Reshaping an antibody interface against a ParE-like toxin domain

Our starting design was an antibody Fv, a pair of heavy and light variable domains, that sat across a helix, a strand and neighbouring loops of its target. That target was a Patescibacteria protein containing a ParE-like toxin domain, of the kind found in type II bacterial toxin-antitoxin systems. Every structure and every change in binding discussed here came from a computational model, and none was measured.

Target sequence: MSEPENASYQIVTIPVSRQALKKLPLRIRKHLISAMEILKTDPYQTEELQPPWSGFRSLHSKYQNTQYRIVYEVDKTNSRVIIRYAATRENFYRDLRHLHLKPLVKNETSG

Starting design: VH: QVQLQQSGPELVRPGASVKMSCKASGYNFEHYRIHWVKQRPGQALEWIGMIYPKHSVDTLNQKFRGKATLNVDKSSNTAYMQLSSLTSEDSAVYYCARGNHFIDYWGQGTTLTVSS VL: DIQMTQSPASLSASVGETVTITCRASENIGNRLTWYQQKQGKSPQLLVYNANNLAEGVPSRFSGSGSGTQFSLKINSLQPEDFGGYFCQHSTKFPWTFGGGTKLEVK

Structure prediction before any mutation:
Amino acid sequence: MSEPENASYQIVTIPVSRQALKKLPLRIRKHLISAMEILKTDPYQTEELQPPWSGFRSLHSKYQNTQYRIVYEVDKTNSRVIIRYAATRENFYRDLRHLHLKPLVKNETSG
Amino acid sequence: QVQLQQSGPELVRPGASVKMSCKASGYNFEHYRIHWVKQRPGQALEWIGMIYPKHSVDTLNQKFRGKATLNVDKSSNTAYMQLSSLTSEDSAVYYCARGNHFIDYWGQGTTLTVSS
Amino acid sequence: DIQMTQSPASLSASVGETVTITCRASENIGNRLTWYQQKQGKSPQLLVYNANNLAEGVPSRFSGSGSGTQFSLKINSLQPEDFGGYFCQHSTKFPWTFGGGTKLEVK
Repeated sequence: MSEPENASYQIVTIPVSRQALKKLPLRIRKHLISAMEILKTDPYQTEELQPPWSGFRSLHSKYQNTQYRIVYEVDKTNSRVIIRYAATRENFYRDLRHLHLKPLVKNETSG
Repeated sequence: QVQLQQSGPELVRPGASVKMSCKASGYNFEHYRIHWVKQRPGQALEWIGMIYPKHSVDTLNQKFRGKATLNVDKSSNTAYMQLSSLTSEDSAVYYCARGNHFIDYWGQGTTLTVSS
Repeated sequence: DIQMTQSPASLSASVGETVTITCRASENIGNRLTWYQQKQGKSPQLLVYNANNLAEGVPSRFSGSGSGTQFSLKINSLQPEDFGGYFCQHSTKFPWTFGGGTKLEVK
């Protein structure tokens, strides 16, 4: 039996997050895509965002002393991690306010 | 044989900062998360946060935001935790520990004493 | 945050007895429950992971059970080396949290 469970989440993007990743230099984009692999097995081992972004989580990763954040939702029913946005730490909350994020996933537990 | 060797005991004054180290050996340092845990007598252990060296991914317990900062140095297989603005409430044993889905190995602990 | 309520806080028993320690989670954690042993002055050591899997080198007199919100650690036929501290931990989401611990003492 493989460790720890057979639970595996598919990582998916949406147009907004795909464009946010494409705007990053290639080396940074590759780094963040590699970091997202953690979410396939451990999507809850990250920070939950506070109101008004309840139900969203962020993955924090550094590249060459710059902090990046990836916001996502967990769709447990369909075993998916939905990447909603990516930005530097400095721009993250400003950008989230402008996106008017609303959950795409109905969550049984309030977040 | 997996080993996490922590830095020695610290005696500091209130208001100071301290930086503790955790040197890993016996495994591929980049492939495992390092956790930090606070233990005070008479209280449950507290998870401070974790760092994953491969991608420099970190997460802190909200209770420790502004208090703790986590870093790694991959070239020396060492994790660091800095505690700032120390008070007597920070006096505890601090563990580093390894684990991706659960903690499987613990360091020996670093005792921090903050005295007035 | 998920609260872990462990009982009893203190337990006295004799060598050869069987004891059970329990842990309750404030919400469903599936099987993401780990048991640790901590002897006085020492680092914690892994005993049971994923609720019911013994770690390498742990004697078969130890067993874990439960799922969801209720979990138990059972120690059959206590040995002198089994006295000490025990605590549980969940790992379903951050922050990870620990039970308050059980001190197992020789009667």

Antibody residues carry H: for the heavy chain or L: for the light, numbered sequentially along each, and residues without a prefix belong to the target.

Much of the starting interface came from CDR-H2. H:Ser56 and H:Asp58 paired backbone to backbone with Lys62 and His60 of the target strand, while H:Tyr52, H:His55 and H:Val57 lay against the helix bearing Ser34, Ala35 and Ile38. H:Arg33 and H:His101 converged on Asp42, and CDR-L3 met the loop at Tyr44 and Gln45.

Candidate 1. We begin with two replacements, H:Val57→Pro and H:His101→Tyr. The valine had nestled against Ile38, Leu59 and Ser61, and the histidine, in CDR-H3, had touched Pro4 and hydrogen-bonded to Asp42. For this variant, the predicted binding affinity declined. The antibody could not be placed reliably, so there were no new contacts to read. Proline may have distorted the segment that paired with the target strand, but either replacement could have been responsible.

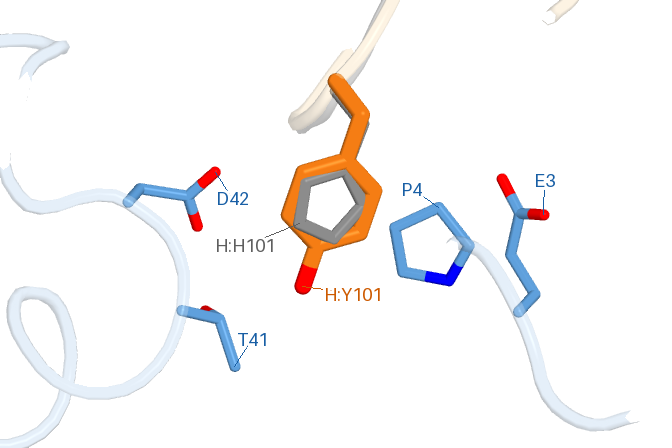
H:His101→Tyr, laid onto the earlier design's pose near Glu3, Pro4, Thr41 and Asp42, with the old side chain in gray, the new one in orange and target residues in blue. Here and below, any dashes link polar atoms that lie close in one sampled model; the text follows the consensus of the predictions, so the two can differ.

Candidate 2. L:Asn50→Asp changed a CDR-L2 residue that had only grazed Pro4 and Glu5. Predicted affinity stayed about the same. The aspartate made no lasting contact, while elsewhere the H:Leu70 backbone gained a hydrogen bond to Lys62 and L:Trp96 stopped resting against Gln45. The asparagine had probably contributed little, and the starting design remained the best design so far.

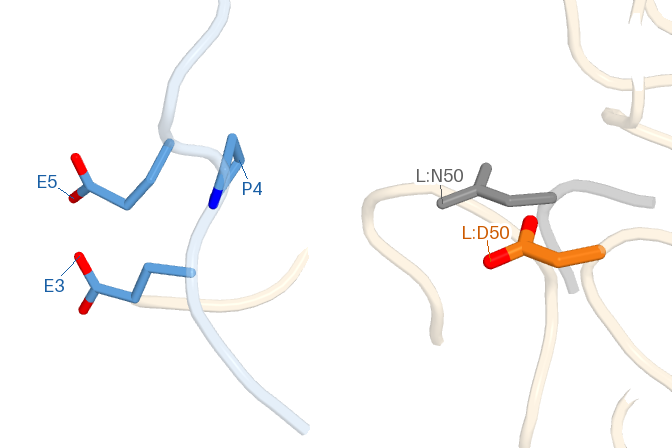
L:Asn50→Asp, shown with target residues Glu3, Pro4 and Glu5.

Candidate 3. H:Phe102→Gln removed a CDR-H3 ring that had brushed Glu3. The computed affinity showed no real departure from the best design so far. Glutamine found no steady partner, and neighbouring H:His101 lost its hydrogen bond to Asp42. Apparently neither the ring nor that bond was essential.

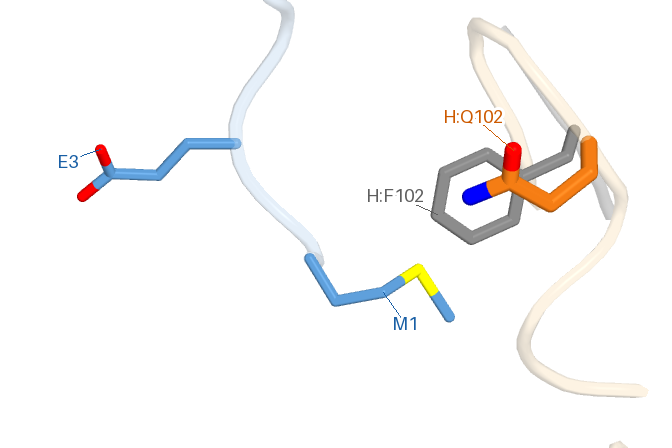
H:Phe102→Gln, shown with target residues Met1 and Glu3.

Candidate 4. Next came L:Asn31→Tyr in CDR-L1 with L:Thr92→Ile in CDR-L3. The asparagine had made no consistent contact, and the threonine had just reached Tyr44 and Gln45. The pair was predicted to be affinity-preserving. The tyrosine stayed unengaged and the isoleucine only skimmed Tyr44. Hydrogen bonds appeared from H:His101 to Glu3 and from L:Arg32 to Asn6, without evident benefit, perhaps because exposed polar groups can bond just as well to water. Neither replacement was kept.

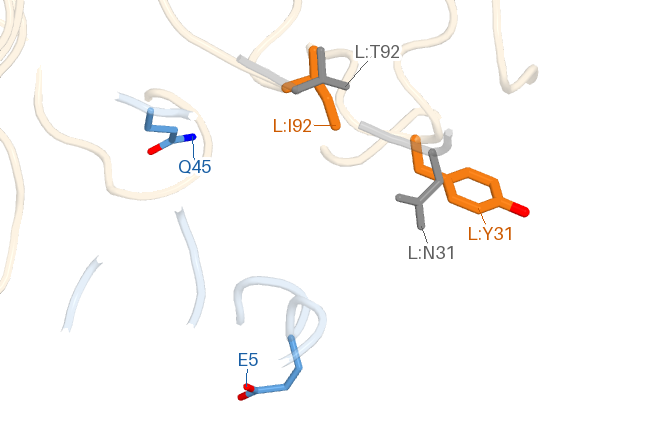
L:Thr92→Ile and L:Asn31→Tyr, shown with target residues Glu5 and Gln45.

Candidate 5. L:Asn31→Tyr then appeared alone, again replacing an asparagine with no stable partner on the target. The modelled binding affinity held steady. This time the tyrosine lightly touched Glu5 and Asn6, which suggests a position too peripheral for even a large ring to bury much surface.

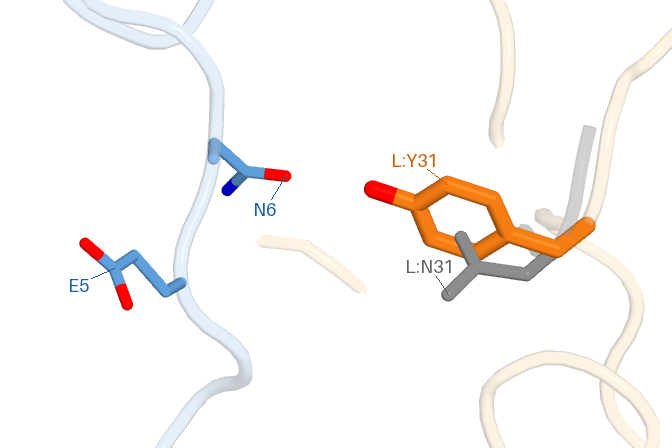
L:Asn31→Tyr, shown with target residues Glu5 and Asn6.

Candidate 6. H:Tyr52→Asn exchanged the CDR-H2 ring that had leaned on Ile38 for a short amide. Predicted affinity went down sharply, and no dependable bound arrangement emerged. A plausible reading is that a small polar group made a poor neighbour for the hydrocarbon side chain of Ile38, or gave its own loop too little support. We still had the starting design in hand.

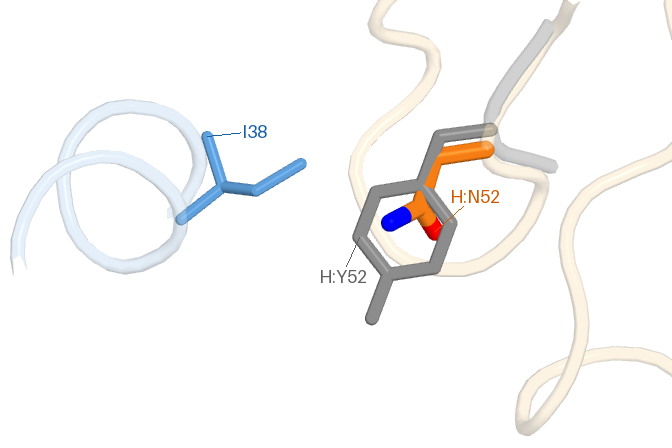
H:Tyr52→Asn, shown with target residue Ile38.

Candidate 7. H:Val57→Ile added one carbon to the side chain lying among Ile38, Leu59 and Ser61. The computed affinity was an improvement over the best design so far. Isoleucine kept Ile38 and Leu59 and now reached Ala35 in place of Ser61, probably filling the nonpolar space between helix and strand more completely. Gln45 also changed partners, bonding to H:Arg33 and the H:Asn100 backbone while losing its bond to L:Ser91 and its packing with L:Trp96. This replacement was carried forward.

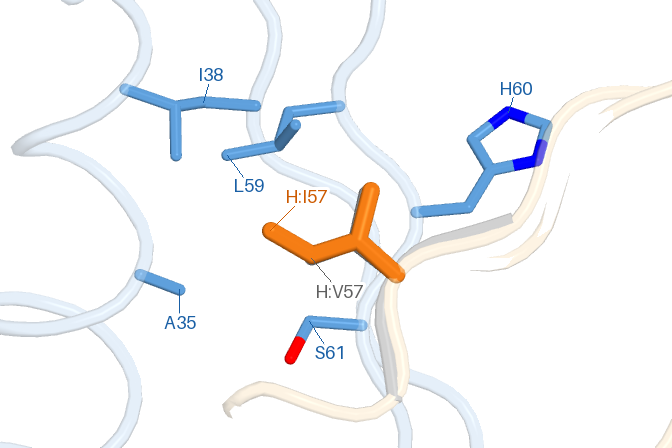
H:Val57→Ile, shown with target residues Ala35, Ile38, Leu59, His60 and Ser61.

Candidate 8. H:Arg33→Asn replaced the CDR-H1 arginine that had formed a salt bridge with Asp42 and a hydrogen bond with Gln45. The variant was predicted to be strongly affinity-lowering, and its position on the target was uncertain. Asparagine can donate hydrogen bonds, but it lacks the charge and reach of arginine, and either could have mattered beside Asp42.

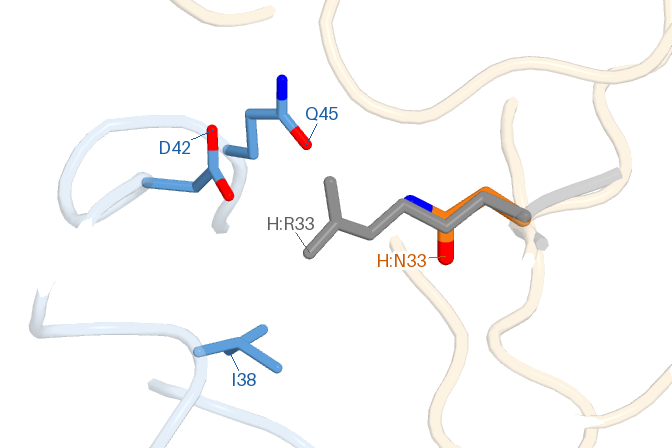
H:Arg33→Asn, laid onto the earlier design's pose, with target residues Ile38, Asp42 and Gln45.

Candidate 9. H:Arg33→Tyr put an aromatic ring in place of that same partner of Asp42 and Gln45. The predicted binding affinity declined steeply, again without a trustworthy pose. With both a small and a large neutral residue faring badly, bulk alone seemed insufficient. The likeliest requirement was a positive charge on a long, flexible side chain, and the arginine stayed.

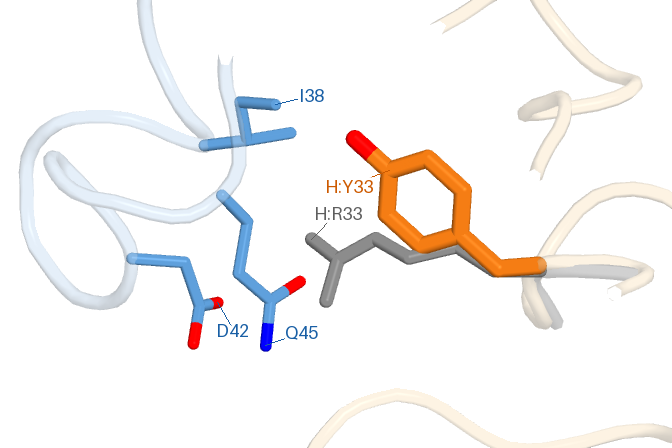
H:Arg33→Tyr, laid onto the earlier design's pose, with target residues Ile38, Asp42 and Gln45.

Candidate 10. Three replacements came together: H:His55→Phe, H:His101→Arg and L:Thr92→Tyr. H:His55 had lain against Ser34 and Ala35, hydrogen-bonding to Ser34 and, through its backbone, to His31 and Ser61. H:His101 had bonded to Asp42, and L:Thr92 had scarcely reached Tyr44. Predicted affinity went up. Phenylalanine gave up the bonds to Ser34 but kept the other contacts and extended to Ile38. Arginine formed a salt bridge with Asp42 and rested against Asn6, while tyrosine bonded to Lys76 and, by its backbone, to Gln45. Gln45 itself returned from H:Arg33 and H:Asn100 to L:Ser91 and L:Trp96. Better coverage of the helix, charge pairing and the light-chain bonds could each have helped, and we cannot separate them. All three replacements were kept.

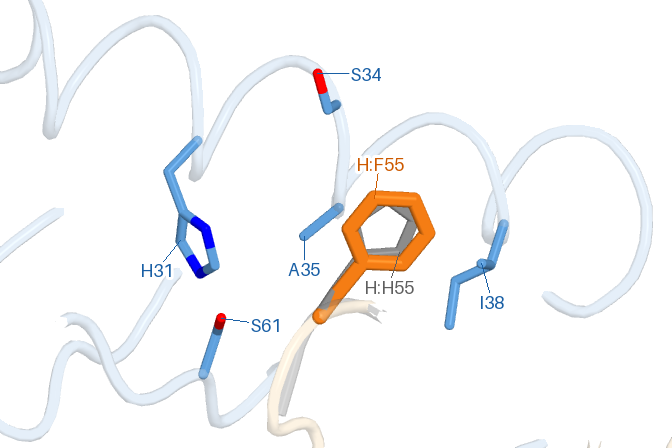
H:His55→Phe, shown with target residues His31, Ser34, Ala35, Ile38 and Ser61.

Candidate 11. H:Tyr52→Thr set a small branched residue where the ring had met Ile38. The modelled affinity marked a decline from the best design so far. Threonine made only glancing contact with Ile38. H:Phe55 lost Ile38 and traded its backbone bond to His31 for packing there, H:Met50 settled against Gln45, and Glu47 lost its contact with H:Thr59 and lay near the like-charged H:Asp58. As with asparagine, a small polar side chain seemed ill suited to this spot.

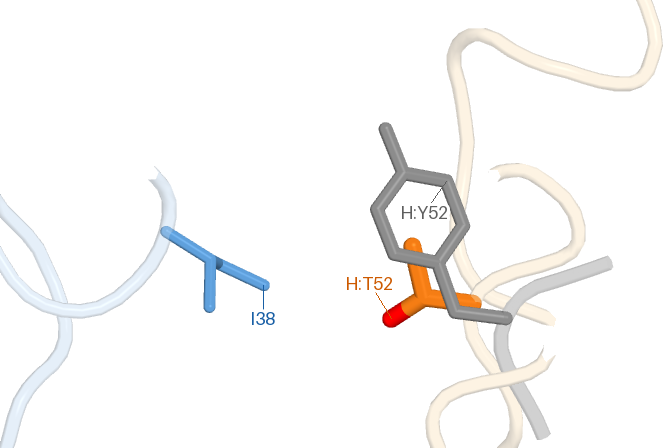
H:Tyr52→Thr, shown with target residue Ile38.

Candidate 12. H:Tyr52→Leu was combined with L:Phe94→Ser. The tyrosine had rested on Ile38, while the phenylalanine, in CDR-L3, had pressed against Gln45 and Thr46 and paired its backbone with Tyr44. This variant was predicted to be strongly affinity-enhancing. Leucine only grazed Ile38, and serine kept Tyr44 and Gln45 but let go of Thr46. The surrounding contacts shifted just as in candidate 11, so those shifts do not explain the gain. Removing the light-chain ring may have relieved crowding against the target loop. Both replacements were carried forward.

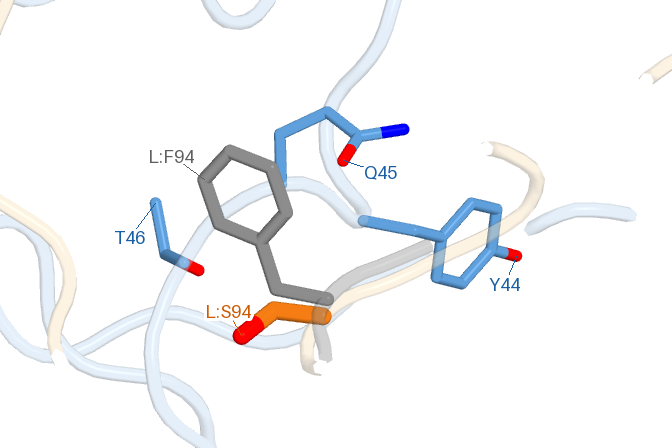
L:Phe94→Ser, shown with target residues Tyr44, Gln45 and Thr46.

Candidate 13. H:Leu52→Tyr restored the original residue where leucine had been skimming Ile38. The computed binding affinity held steady, although tyrosine regained firm contact with Ile38. This comparison is useful because the variant differed from candidate 10 only by L:Phe94→Ser, which points to the serine as the source of the large gain. Heavy position 52 apparently accepted either sizeable, mostly nonpolar residue, and leucine was retained.

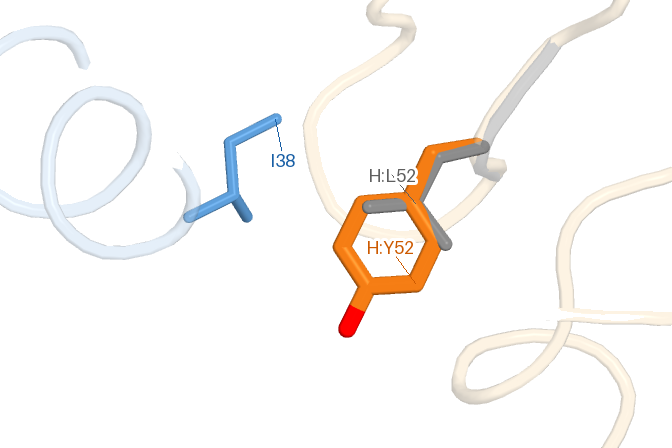
H:Leu52→Tyr, shown with target residue Ile38.

Candidate 14. L:Ser94→Gly removed the side chain of a residue that had touched Gln45 and shared a backbone hydrogen bond with Tyr44. Predicted affinity stayed essentially the same. Glycine kept the backbone bond but lost the Gln45 contact, and elsewhere H:Gln62 bonded to Gln50. The advantage of serine therefore probably lay in its small size, with little owed to its hydroxyl. Serine remained in the design.

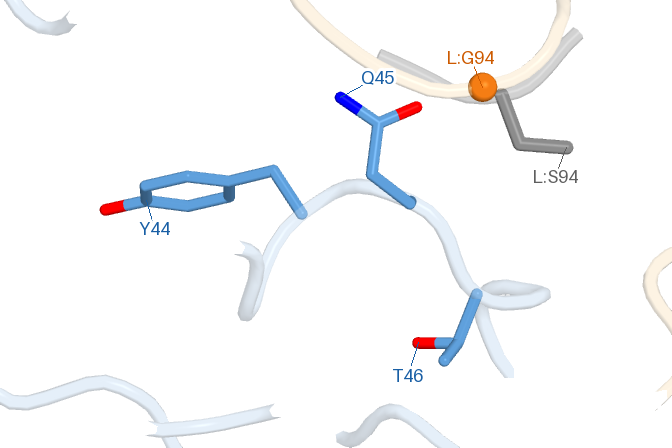
L:Ser94→Gly, shown with target residues Tyr44, Gln45 and Thr46.

Candidate 15. H:Met50→Ser shortened a CDR-H2 side chain that had lain against Gln45. The modelled affinity showed no clear departure from the best design so far. Serine made no persistent contact, and L:Trp96 also lost its packing against Gln45. Close packing around that glutamine thus seemed dispensable, though the replacement was not adopted.

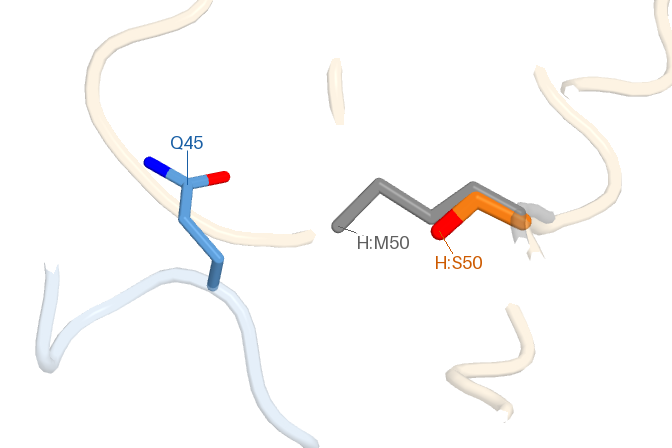
H:Met50→Ser, shown with target residue Gln45.

Candidate 16. Here the light chain received L:Arg32→Gln, L:Tyr92→Lys and L:Ser94→Leu. The arginine, in CDR-L1, had formed a salt bridge with Asp42, the tyrosine backbone had bonded to Gln45, and the serine had paired with Tyr44 and touched Gln45. The combination was predicted to be affinity-lowering. Glutamine lost hold of Asp42, while lysine preserved the backbone bond. Leucine pressed against Gln45 and Thr46, as phenylalanine had, and lost the pairing with Tyr44. The hydrogen bonds from H:Thr59 to Gln45 and from H:Leu60 to Glu47 also disappeared. Lost charge pairing and renewed crowding are both plausible causes, but no single replacement can be blamed, and none was kept.

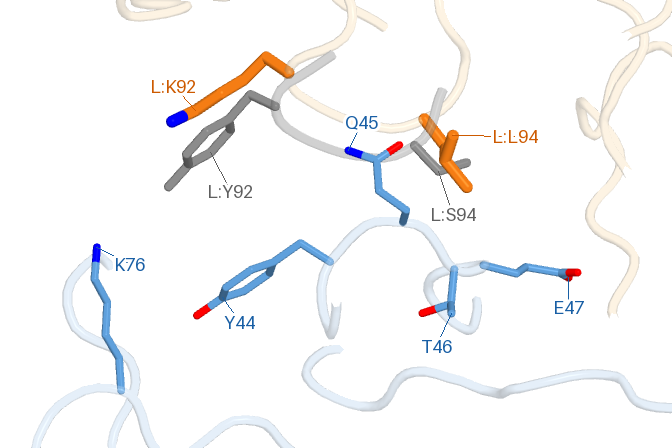
L:Ser94→Leu and L:Tyr92→Lys, shown with target residues Tyr44, Gln45, Thr46, Glu47 and Lys76.

The best design overall was candidate 12, carrying H:Tyr52→Leu, H:His55→Phe, H:Val57→Ile, H:His101→Arg, L:Thr92→Tyr and L:Phe94→Ser. Its interface was modelled with confidence, and its predicted binding was far better than that of the starting design.

Final design: VH: QVQLQQSGPELVRPGASVKMSCKASGYNFEHYRIHWVKQRPGQALEWIGMILPKFSIDTLNQKFRGKATLNVDKSSNTAYMQLSSLTSEDSAVYYCARGNRFIDYWGQGTTLTVSS VL: DIQMTQSPASLSASVGETVTITCRASENIGNRLTWYQQKQGKSPQLLVYNANNLAEGVPSRFSGSGSGTQFSLKINSLQPEDFGGYFCQHSYKSPWTFGGGTKLEVK

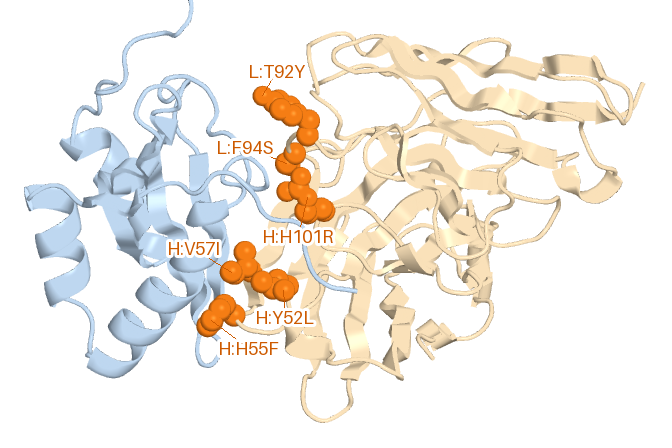
The whole final complex, with the target in pale blue, the antibody in pale orange and the side chains that differ from the start as orange spheres.

So what did this target want from a binder? Along the helix and strand, the predictions favored a CDR-H2 backbone paired with His60 and Lys62, with nonpolar side chains covering Ala35, Ile38 and Leu59. That meant isoleucine at H:57 and leucine or tyrosine at H:52. Phenylalanine at H:55 fitted the pattern, although it was tested only together with arginine at H:101 and tyrosine at L:92.

Near Asp42, the predictions favored positive charge. Both replacements of H:Arg33 were very costly, although in the final model L:Arg32 held the salt bridge and H:Arg101 bonded to Asn6. At Tyr44 and Gln45, they favored backbone hydrogen bonds from CDR-L3 and a small residue, serine or glycine, at L:94.

The replacements tried at L:31, L:50, H:50 and H:102 made little difference. What the predictions argued against was a neutral residue at H:33, a small polar one at H:52, bulk at L:94 and, less certainly, proline at H:57.